Client: The surface this minibinder covers is a patch of helices, strand and loops on a YCII-related domain-containing protein from Luteimonas.

The target sequence is: MMSTIGMASLLFLVIYGPGPAWEPGKPTREQPLQQHGSYMLDLHEQGVMREAGGFVDADGGAAVIFAVDERQARSILDTDPAIERGVMSYTLRQWAPLDWTALGERRRARREQEAAGAEHPAPEPAPQD

The starting binder, 82 residues long, is: QPKFTESQFKLMANQFIYLQYLRDNGSEEEYERAVEFFREFFLSKHGRPIPFSDELIEKLLKKAKGLSSPEVLKELKKIFRN

Modelled complex:
Amino acid sequence: MMSTIGMASLLFLVIYGPGPAWEPGKPTREQPLQQHGSYMLDLHEQGVMREAGGFVDADGGAAVIFAVDERQARSILDTDPAIERGVMSYTLRQWAPLDWTALGERRRARREQEAAGAEHPAPEPAPQD
Amino acid sequence: QPKFTESQFKLMANQFIYLQYLRDNGSEEEYERAVEFFREFFLSKHGRPIPFSDELIEKLLKKAKGLSSPEVLKELKKIFRN
């Protein structure tokens, strides 16, 4: 049985940036984010956070998390010590990533069916895409 | 060996507040999805069984009614003796 988190959940894109307690003039790695790192690792081990990382060329970073709705996503994010203490802030967007591998497979299959139909024309089924 | 951290207790407390919100304002389907998410999130991923039965969840939801998140956190710490 597939994991309930992966089947019943939505995906949210999180963009982290400096908050009011961010230390000016210091990069992300010099901010007091050890408890944030521990919290994010907990979320990852629990299957809630799929991936995350710091920006190479700017302060802050991004994460992808699962939640059943935006309210739950914010509840999870607002529990983060970095957010509670104001070291970081975030913006949040629900998103629907496309499965480009599956789209490519469907296109490839359709082209193969069309080529086979041209060589030996046969009753279709109708193309799906 | 490690039990729930302070942040994990805070997260659990916030999730019970969220579940109470759904019990009061959402559909049964929305509530059931959120309970299942909670079980996957807390009950199966720590390498040890977590004893959140349906009865315990319902008991905590009843206790959480009208409580703030810090008050729910106190109740959770009593149950898990952390």

How do they meet?

Consultant: The binder's first helix runs across the target from Tyr39 and Glu84 to Asp69 and Arg71. Its second helix lays aromatic side chains against a largely nonpolar area that includes target Val48, Phe66 and Val68. All structures and binding effects here are computed, and none has been checked by experiment.

Client: What happens in the first trial, binder Lys45 to Ile?

Consultant: Predicted affinity falls, so the starting design remains the running best. In the loop after the second helix, Lys45 only grazes target Glu45, whereas Ile rests against target Gln46. That added contact does not explain the decline, though losing a positive charge near an acidic residue may contribute.

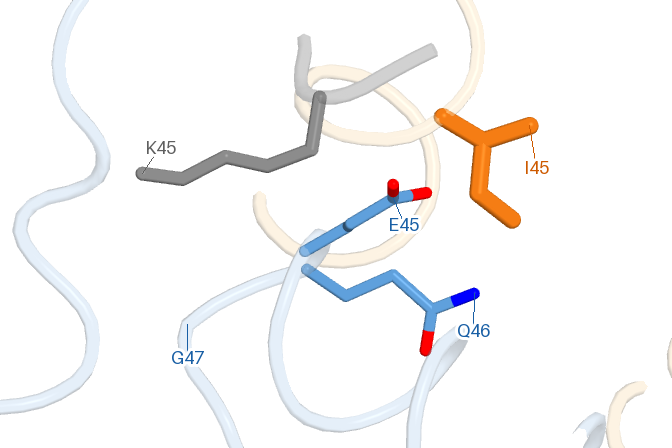
Binder Lys45 to Ile beside target Glu45, Gln46 and Gly47, with the old side chain gray, the new one orange and target residues blue. Throughout, dashed lines are the polar contacts of just the one model drawn; a bond that most other predictions lack is treated as absent in the text.

Client: And Gln15 to Ala, in the binder's first helix?

Consultant: The variant is far less likely to bind, by the model, and is dropped. Gln15 hydrogen-bonds to target Gln72 and Ser75. Alanine has neither the reach nor the polar group for this, and no reliable bound arrangement emerges.

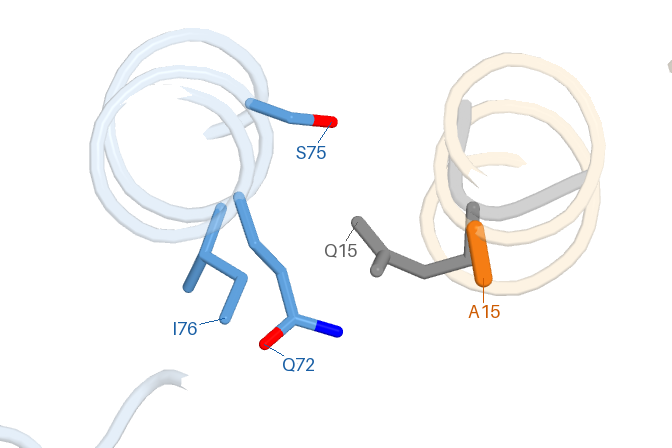
Binder Gln15 to Ala, laid onto the earlier pose, with target Gln72, Ser75 and Ile76.

Client: What about Glu30 to Thr, in the binder's second helix?

Consultant: This is expected to enhance affinity, and it becomes the running best. Glu30 has no lasting contact, while Thr brushes target Val68 and Asp69. Binder Arg33 also settles against Val68, although binder Tyr18 leaves that residue and binder Phe37 leaves target Phe66 and Ala67. Removing a negative charge near Asp69 may be what helps.

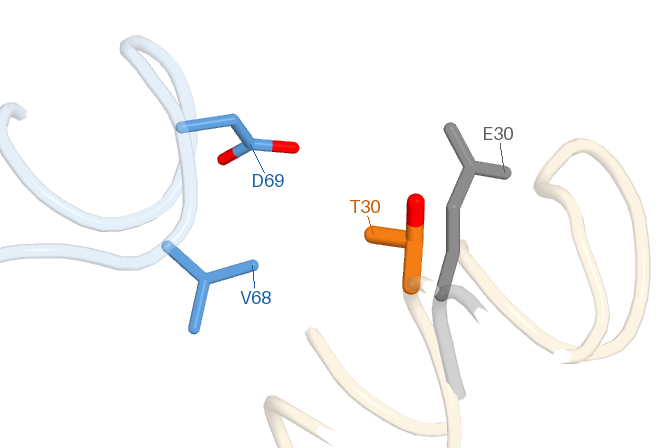
Binder Glu30 to Thr with target Val68 and Asp69.

Client: With Thr30 in place, how does binder Phe41 to Arg fare?

Consultant: It is superior by the score and is carried forward. Phe41, in the second helix, lies against target Leu43, Gln46 and Val48; Arg keeps only the Val48 contact. Meanwhile binder Phe37 regains target Phe66 and Ala67, and binder Glu40 loses target Thr4. Arginine's flexible stem may let Phe37 seat better while still covering some nonpolar surface.

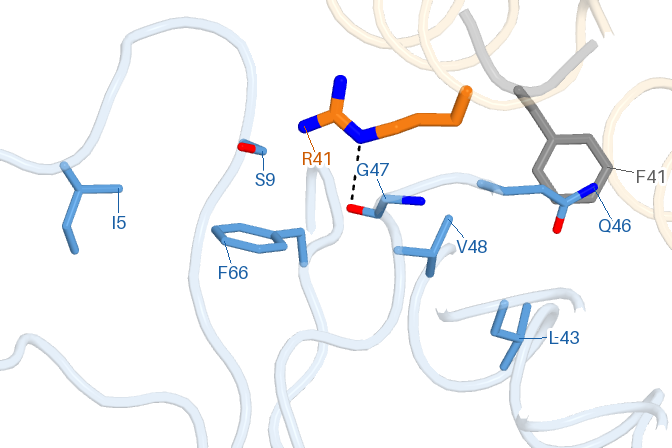
Binder Phe41 to Arg among target Ile5, Ser9, Leu43, Gln46, Gly47, Val48 and Phe66.

Client: Suppose binder Tyr18 goes to Phe and Tyr21 to Phe together.

Consultant: Predicted affinity falls sharply, and both tyrosines stay. Along the first helix, Tyr18 hydrogen-bonds to target Asp69 and lies against it, Arg71 and Gln72, while Tyr21 leans on Arg71. With both hydroxyls gone, the model cannot place the binder with confidence. This trial alone cannot say which loss matters more.

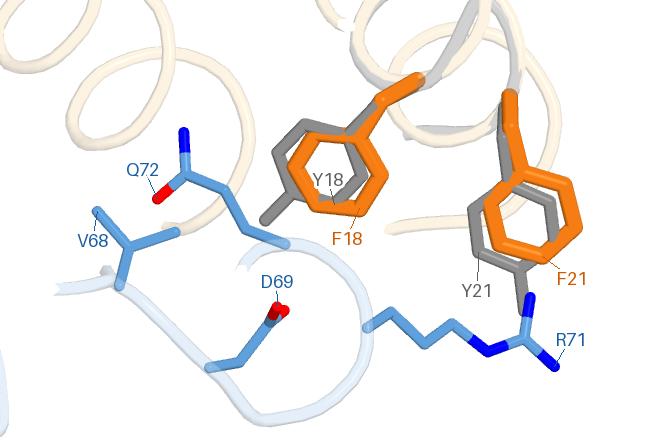
Binder Tyr18 to Phe and Tyr21 to Phe with target Val68, Asp69, Arg71 and Gln72.

Client: What if binder Tyr18 to Phe is paired with Phe37 to Tyr?

Consultant: The pair is inferior by the score and is not kept. Phe18 retains the tyrosine's packing and adds target Val68, but cannot hydrogen-bond to Asp69. Tyr37 keeps Phe37's contacts with target Phe66, Ala67, Val68 and Gln72, loses Val48, and hydrogen-bonds to the Phe66 backbone. The new bond apparently does not repay the losses.

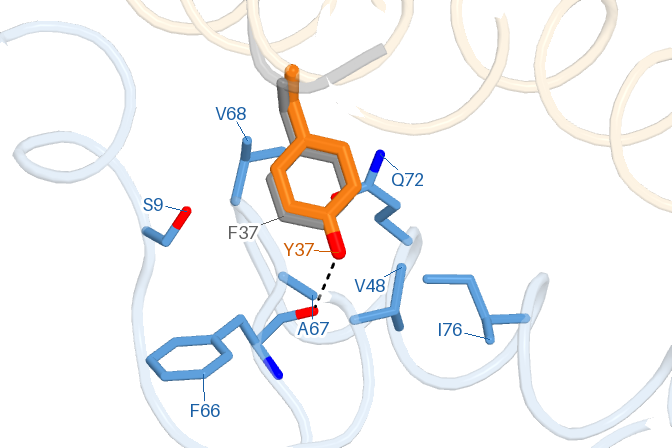
Binder Phe37 to Tyr with target Ser9, Val48, Phe66, Ala67, Val68, Gln72 and Ile76.

Client: How about Ala34 to Ser with Phe37 to Leu, both in the binder's second helix?

Consultant: Together they are predicted to destabilize the complex severely, and are discarded. Ala34 just reaches target Val68, and Phe37 spreads over the nonpolar area around it; the variant has no dependable pose. Leucine may fill that space poorly, and serine favors helices less than alanine, but the effects cannot be separated.

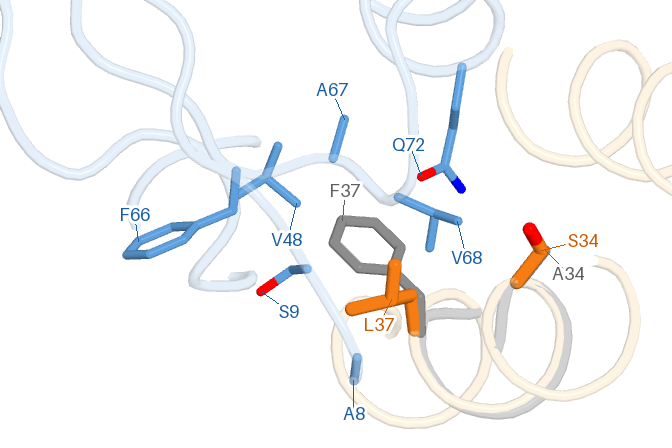
Binder Phe37 to Leu and Ala34 to Ser, laid onto the earlier pose, with target Ala8, Ser9, Val48, Phe66, Ala67, Val68 and Gln72.

Client: What does binder Tyr18 to Phe do alone?

Consultant: It is expected to reduce affinity greatly, so Tyr18 stays. Removing just the hydroxyl that bonds to target Asp69 leaves the binder without a trustworthy placement, which suggests that bond is an anchor. Since Phe18 does hold a pose alongside Tyr37, the Tyr37 bond to the target backbone may partly compensate in that pairing.

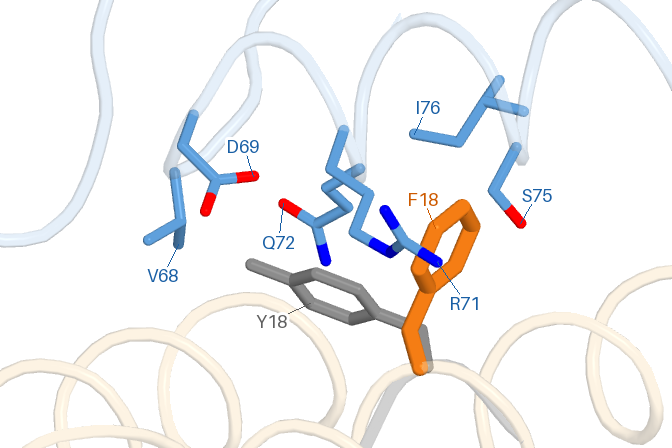
Binder Tyr18 to Phe, laid onto the earlier pose, with target Val68, Asp69, Arg71, Gln72, Ser75 and Ile76.

Client: And Ser7 to Gln with Leu11 to Tyr, early in the binder's first helix?

Consultant: Predicted affinity rises, and both mutations join the running best. Ser7 touches target Tyr39; the longer Gln also reaches Pro81 and hydrogen-bonds to the Thr79 backbone. Leu11 sits on target Ile76, while Tyr spans Ile76, Tyr39 and Leu43. In addition, the binder's own Leu43 now nestles against target Gln46 and makes a backbone hydrogen bond to it. The larger side chains seem to fill available room, though neither can take the credit alone.

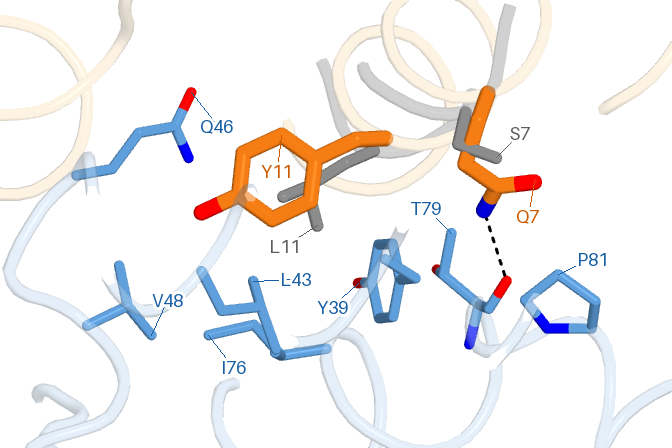
Binder Leu11 to Tyr and Ser7 to Gln with target Tyr39, Leu43, Gln46, Val48, Ile76, Thr79 and Pro81.

Client: From there, what comes of binder Ala34 to Gly with Ser44 to Ala?

Consultant: That design is much less likely to bind, by the model, and is set aside. Ala34 lightly touches target Val68 and Gln72, and Ser44, in the loop, has no persistent contact. Such modest contacts hardly explain why the pose becomes uncertain. Glycine may loosen the second helix, or Ala44 may alter the loop.

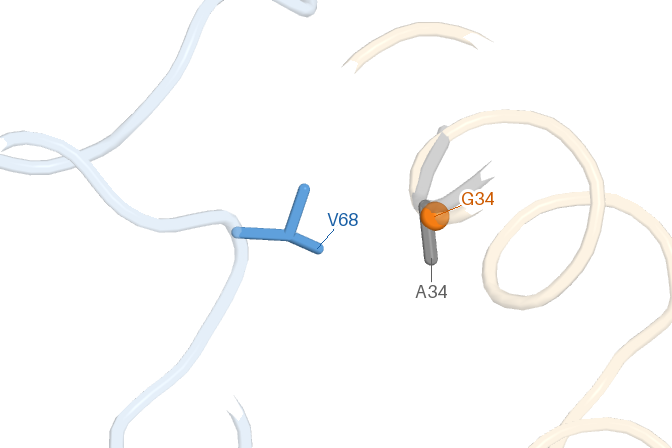
Binder Ala34 to Gly, laid onto the earlier pose, with target Val68.

Client: What about Pro2 to Lys, near the binder's N-terminus?

Consultant: Predicted affinity is essentially unchanged, and the running best stands. Neither residue engages the target from this loop. Binder Arg33 slips off target Val68, at no evident cost.

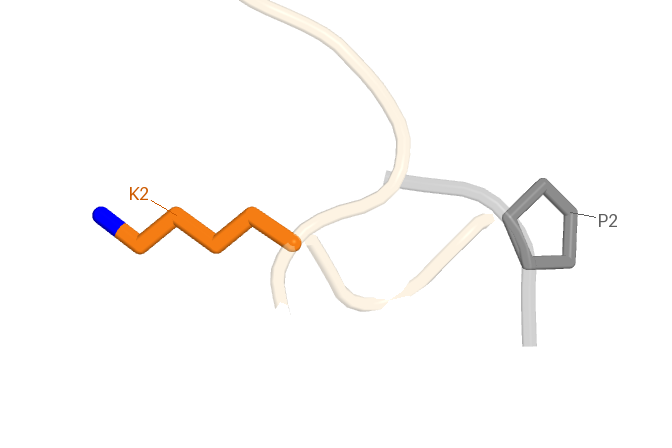
Binder Pro2 to Lys, with the old binder laid onto the new pose and no target residue close enough to draw.

Client: Does reversing a charge, binder Glu32 to Lys, matter?

Consultant: The two designs are about level by the score, so Glu32 remains. Neither side chain makes a sustained target contact from this spot on the second helix, which probably explains the indifference to charge.

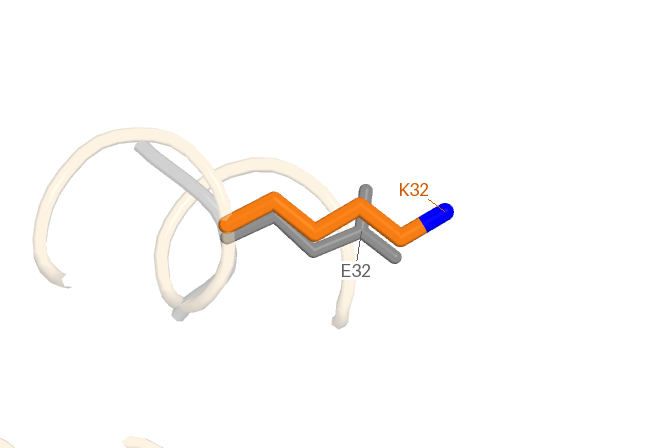
Binder Glu32 to Lys, with no target residue close enough to draw.

Client: How does binder Gln15 to Met do?

Consultant: It is predicted to destabilize the complex greatly and is rejected. Methionine roughly matches glutamine in length but lacks the amide that bonds to target Gln72 and Ser75, and no convincing pose results. Taken with Ala15, this implies the site needs hydrogen bonding as well as reach.

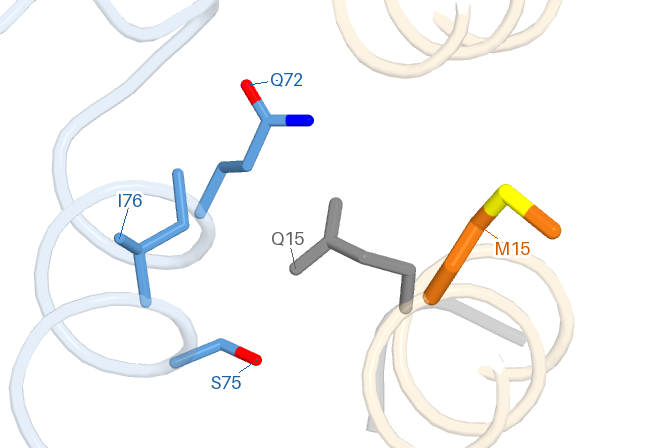
Binder Gln15 to Met, laid onto the earlier pose, with target Gln72, Ser75 and Ile76.

Client: And binder Tyr18 to Val?

Consultant: Predicted affinity falls steeply, so the tyrosine is retained. Valine offers neither a hydroxyl for target Asp69 nor a ring to lie against Arg71 and Gln72, and the binder's placement becomes unreliable. As with Phe18, the missing hydrogen bond is a likely cause.

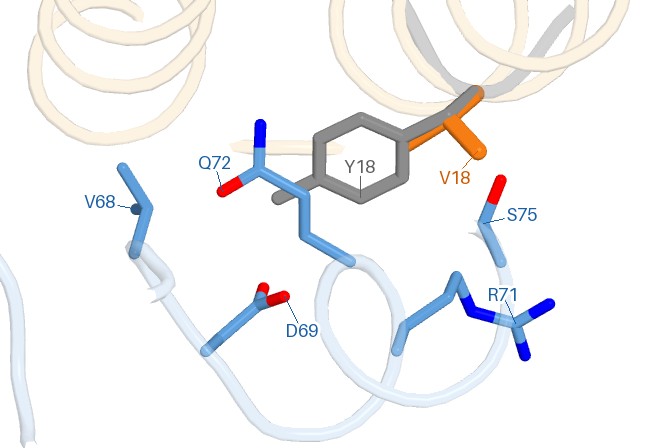
Binder Tyr18 to Val, laid onto the earlier pose, with target Val68, Asp69, Arg71, Gln72 and Ser75.

Client: What happens with Leu43 to Glu in the binder's loop?

Consultant: The variant is far inferior by the score and goes no further. Binder Leu43 rests on target Glu45 and Gln46, with a backbone hydrogen bond to the latter. Glu holds none of these contacts, and the binder adopts a different pose. Lost packing and repulsion from Glu45 could both contribute.

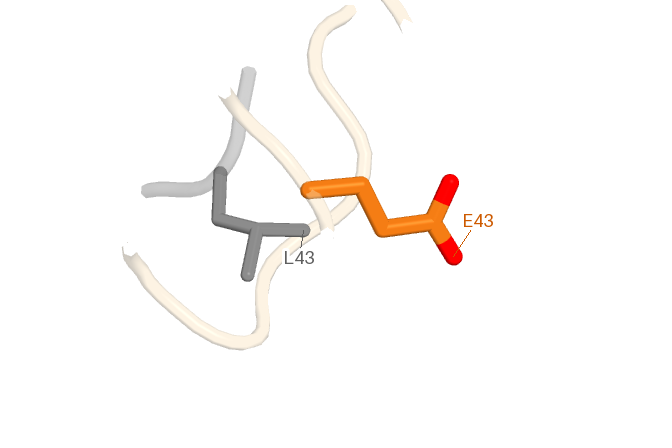
Binder Leu43 to Glu, with the old binder laid onto the new pose and no target residue close enough to draw.

Client: What about binder Arg41 to Leu together with Leu43 to Ile?

Consultant: A large reduction in affinity is expected, and neither is adopted. In the running best, Arg41 hydrogen-bonds to target Ser9 and lies against Gln46. Leu keeps Gln46 and meets target Ile5, as binder Phe37 now does, but cannot make that bond. Ile43 merely skims target Glu45 and gives up both the packing and the backbone bond with Gln46. Binder Tyr21 also loses a hydrogen bond to target Arg71. The extra nonpolar contact seems a poor trade, though the blame cannot be divided.

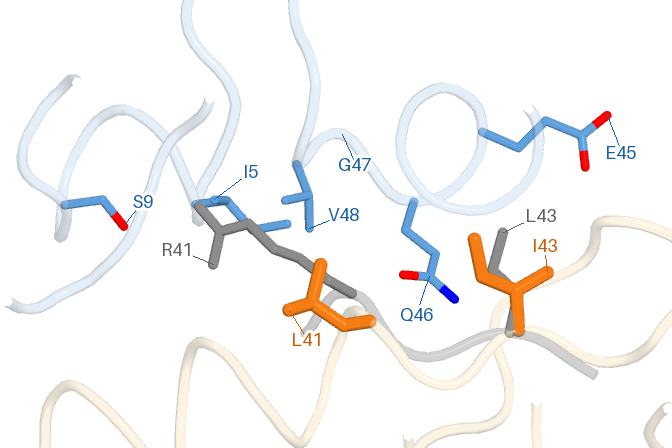
Binder Arg41 to Leu and Leu43 to Ile with target Ile5, Ser9, Glu45, Gln46, Gly47 and Val48.

Client: And Asn25 to Glu, at the end of the binder's first helix?

Consultant: The variant is about as likely to bind, by the model, and Asn25 stays. Neither residue keeps hold of the target. The hydrogen bond from binder Tyr21 to target Arg71 disappears here too, suggesting that it contributes little.

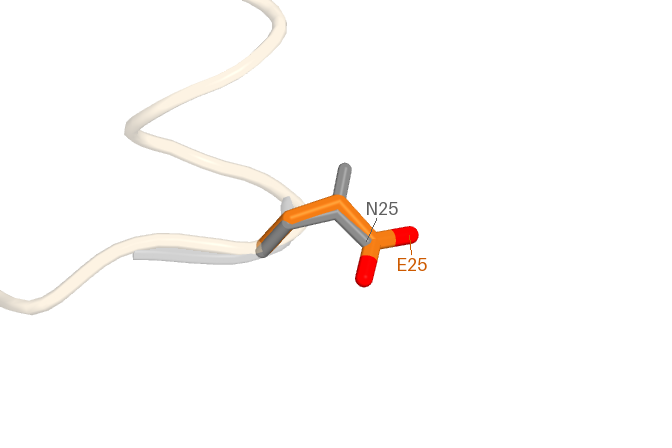
Binder Asn25 to Glu, with no target residue close enough to draw.

Client: How does binder Leu43 to Glu fare with Lys45 to Ile?

Consultant: Predicted affinity falls a long way, leaving the running best as it is. Ile45 reaches target Gln46, where Lys45 has no stable contact, but Glu43 again forfeits the leucine's hold on Glu45 and Gln46. Glu43 alone already brings a large predicted loss, and Ile45 does not rescue it.

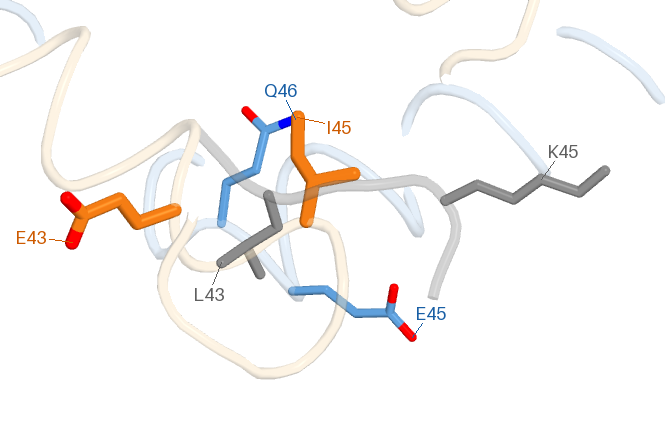
Binder Leu43 to Glu and Lys45 to Ile with target Glu45 and Gln46.

Client: Which design comes out best overall?

Consultant: The one carrying Glu30 to Thr, Phe41 to Arg, Ser7 to Gln and Leu11 to Tyr. It is far superior to the start by the score, and its interface is predicted with confidence.

Its sequence is: QPKFTEQQFKYMANQFIYLQYLRDNGSEETYERAVEFFRERFLSKHGRPIPFSDELIEKLLKKAKGLSSPEVLKELKKIFRN

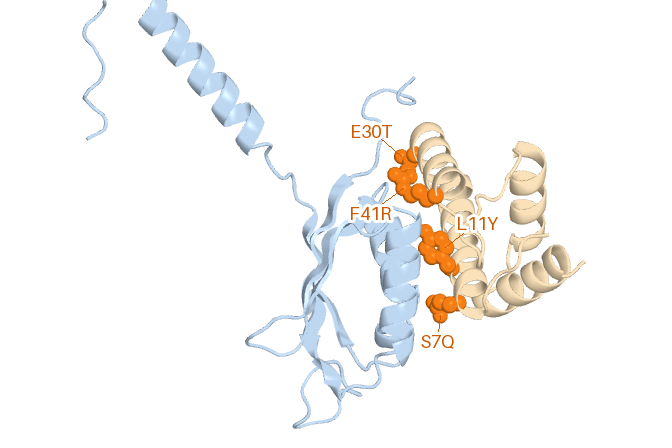
The whole final complex, with the target pale blue, the binder pale orange and the side chains that differ from the start as orange spheres.

Client: So what does this target want from a binder?

Consultant: The predictions favor a first helix with well-placed polar groups: binder Gln15 for target Gln72 and Ser75, and Tyr18 with its hydroxyl on target Asp69. They also favor the larger Gln7 and Tyr11, as a pair, over target Tyr39 and its neighbors. Binder Lys10 forms a salt bridge with target Glu84 and Asn14 hydrogen-bonds to Thr79, though neither is varied here.

Beyond that helix, the modelled interface rests on an aromatic ring at binder position 37 over target Val48, Phe66 and Val68, on Arg41 reaching Ser9, and on Leu43 against Gln46. Neutral Thr is preferred to Glu at binder position 30, and Ala34 is safest left alone, while positions 2, 25 and 32 tolerate the changes tried. The predictions argue against stripping hydrogen-bonding groups from binder positions 15 and 18, putting an acid at position 43 beside target Glu45, or assuming that more nonpolar contact makes a better design.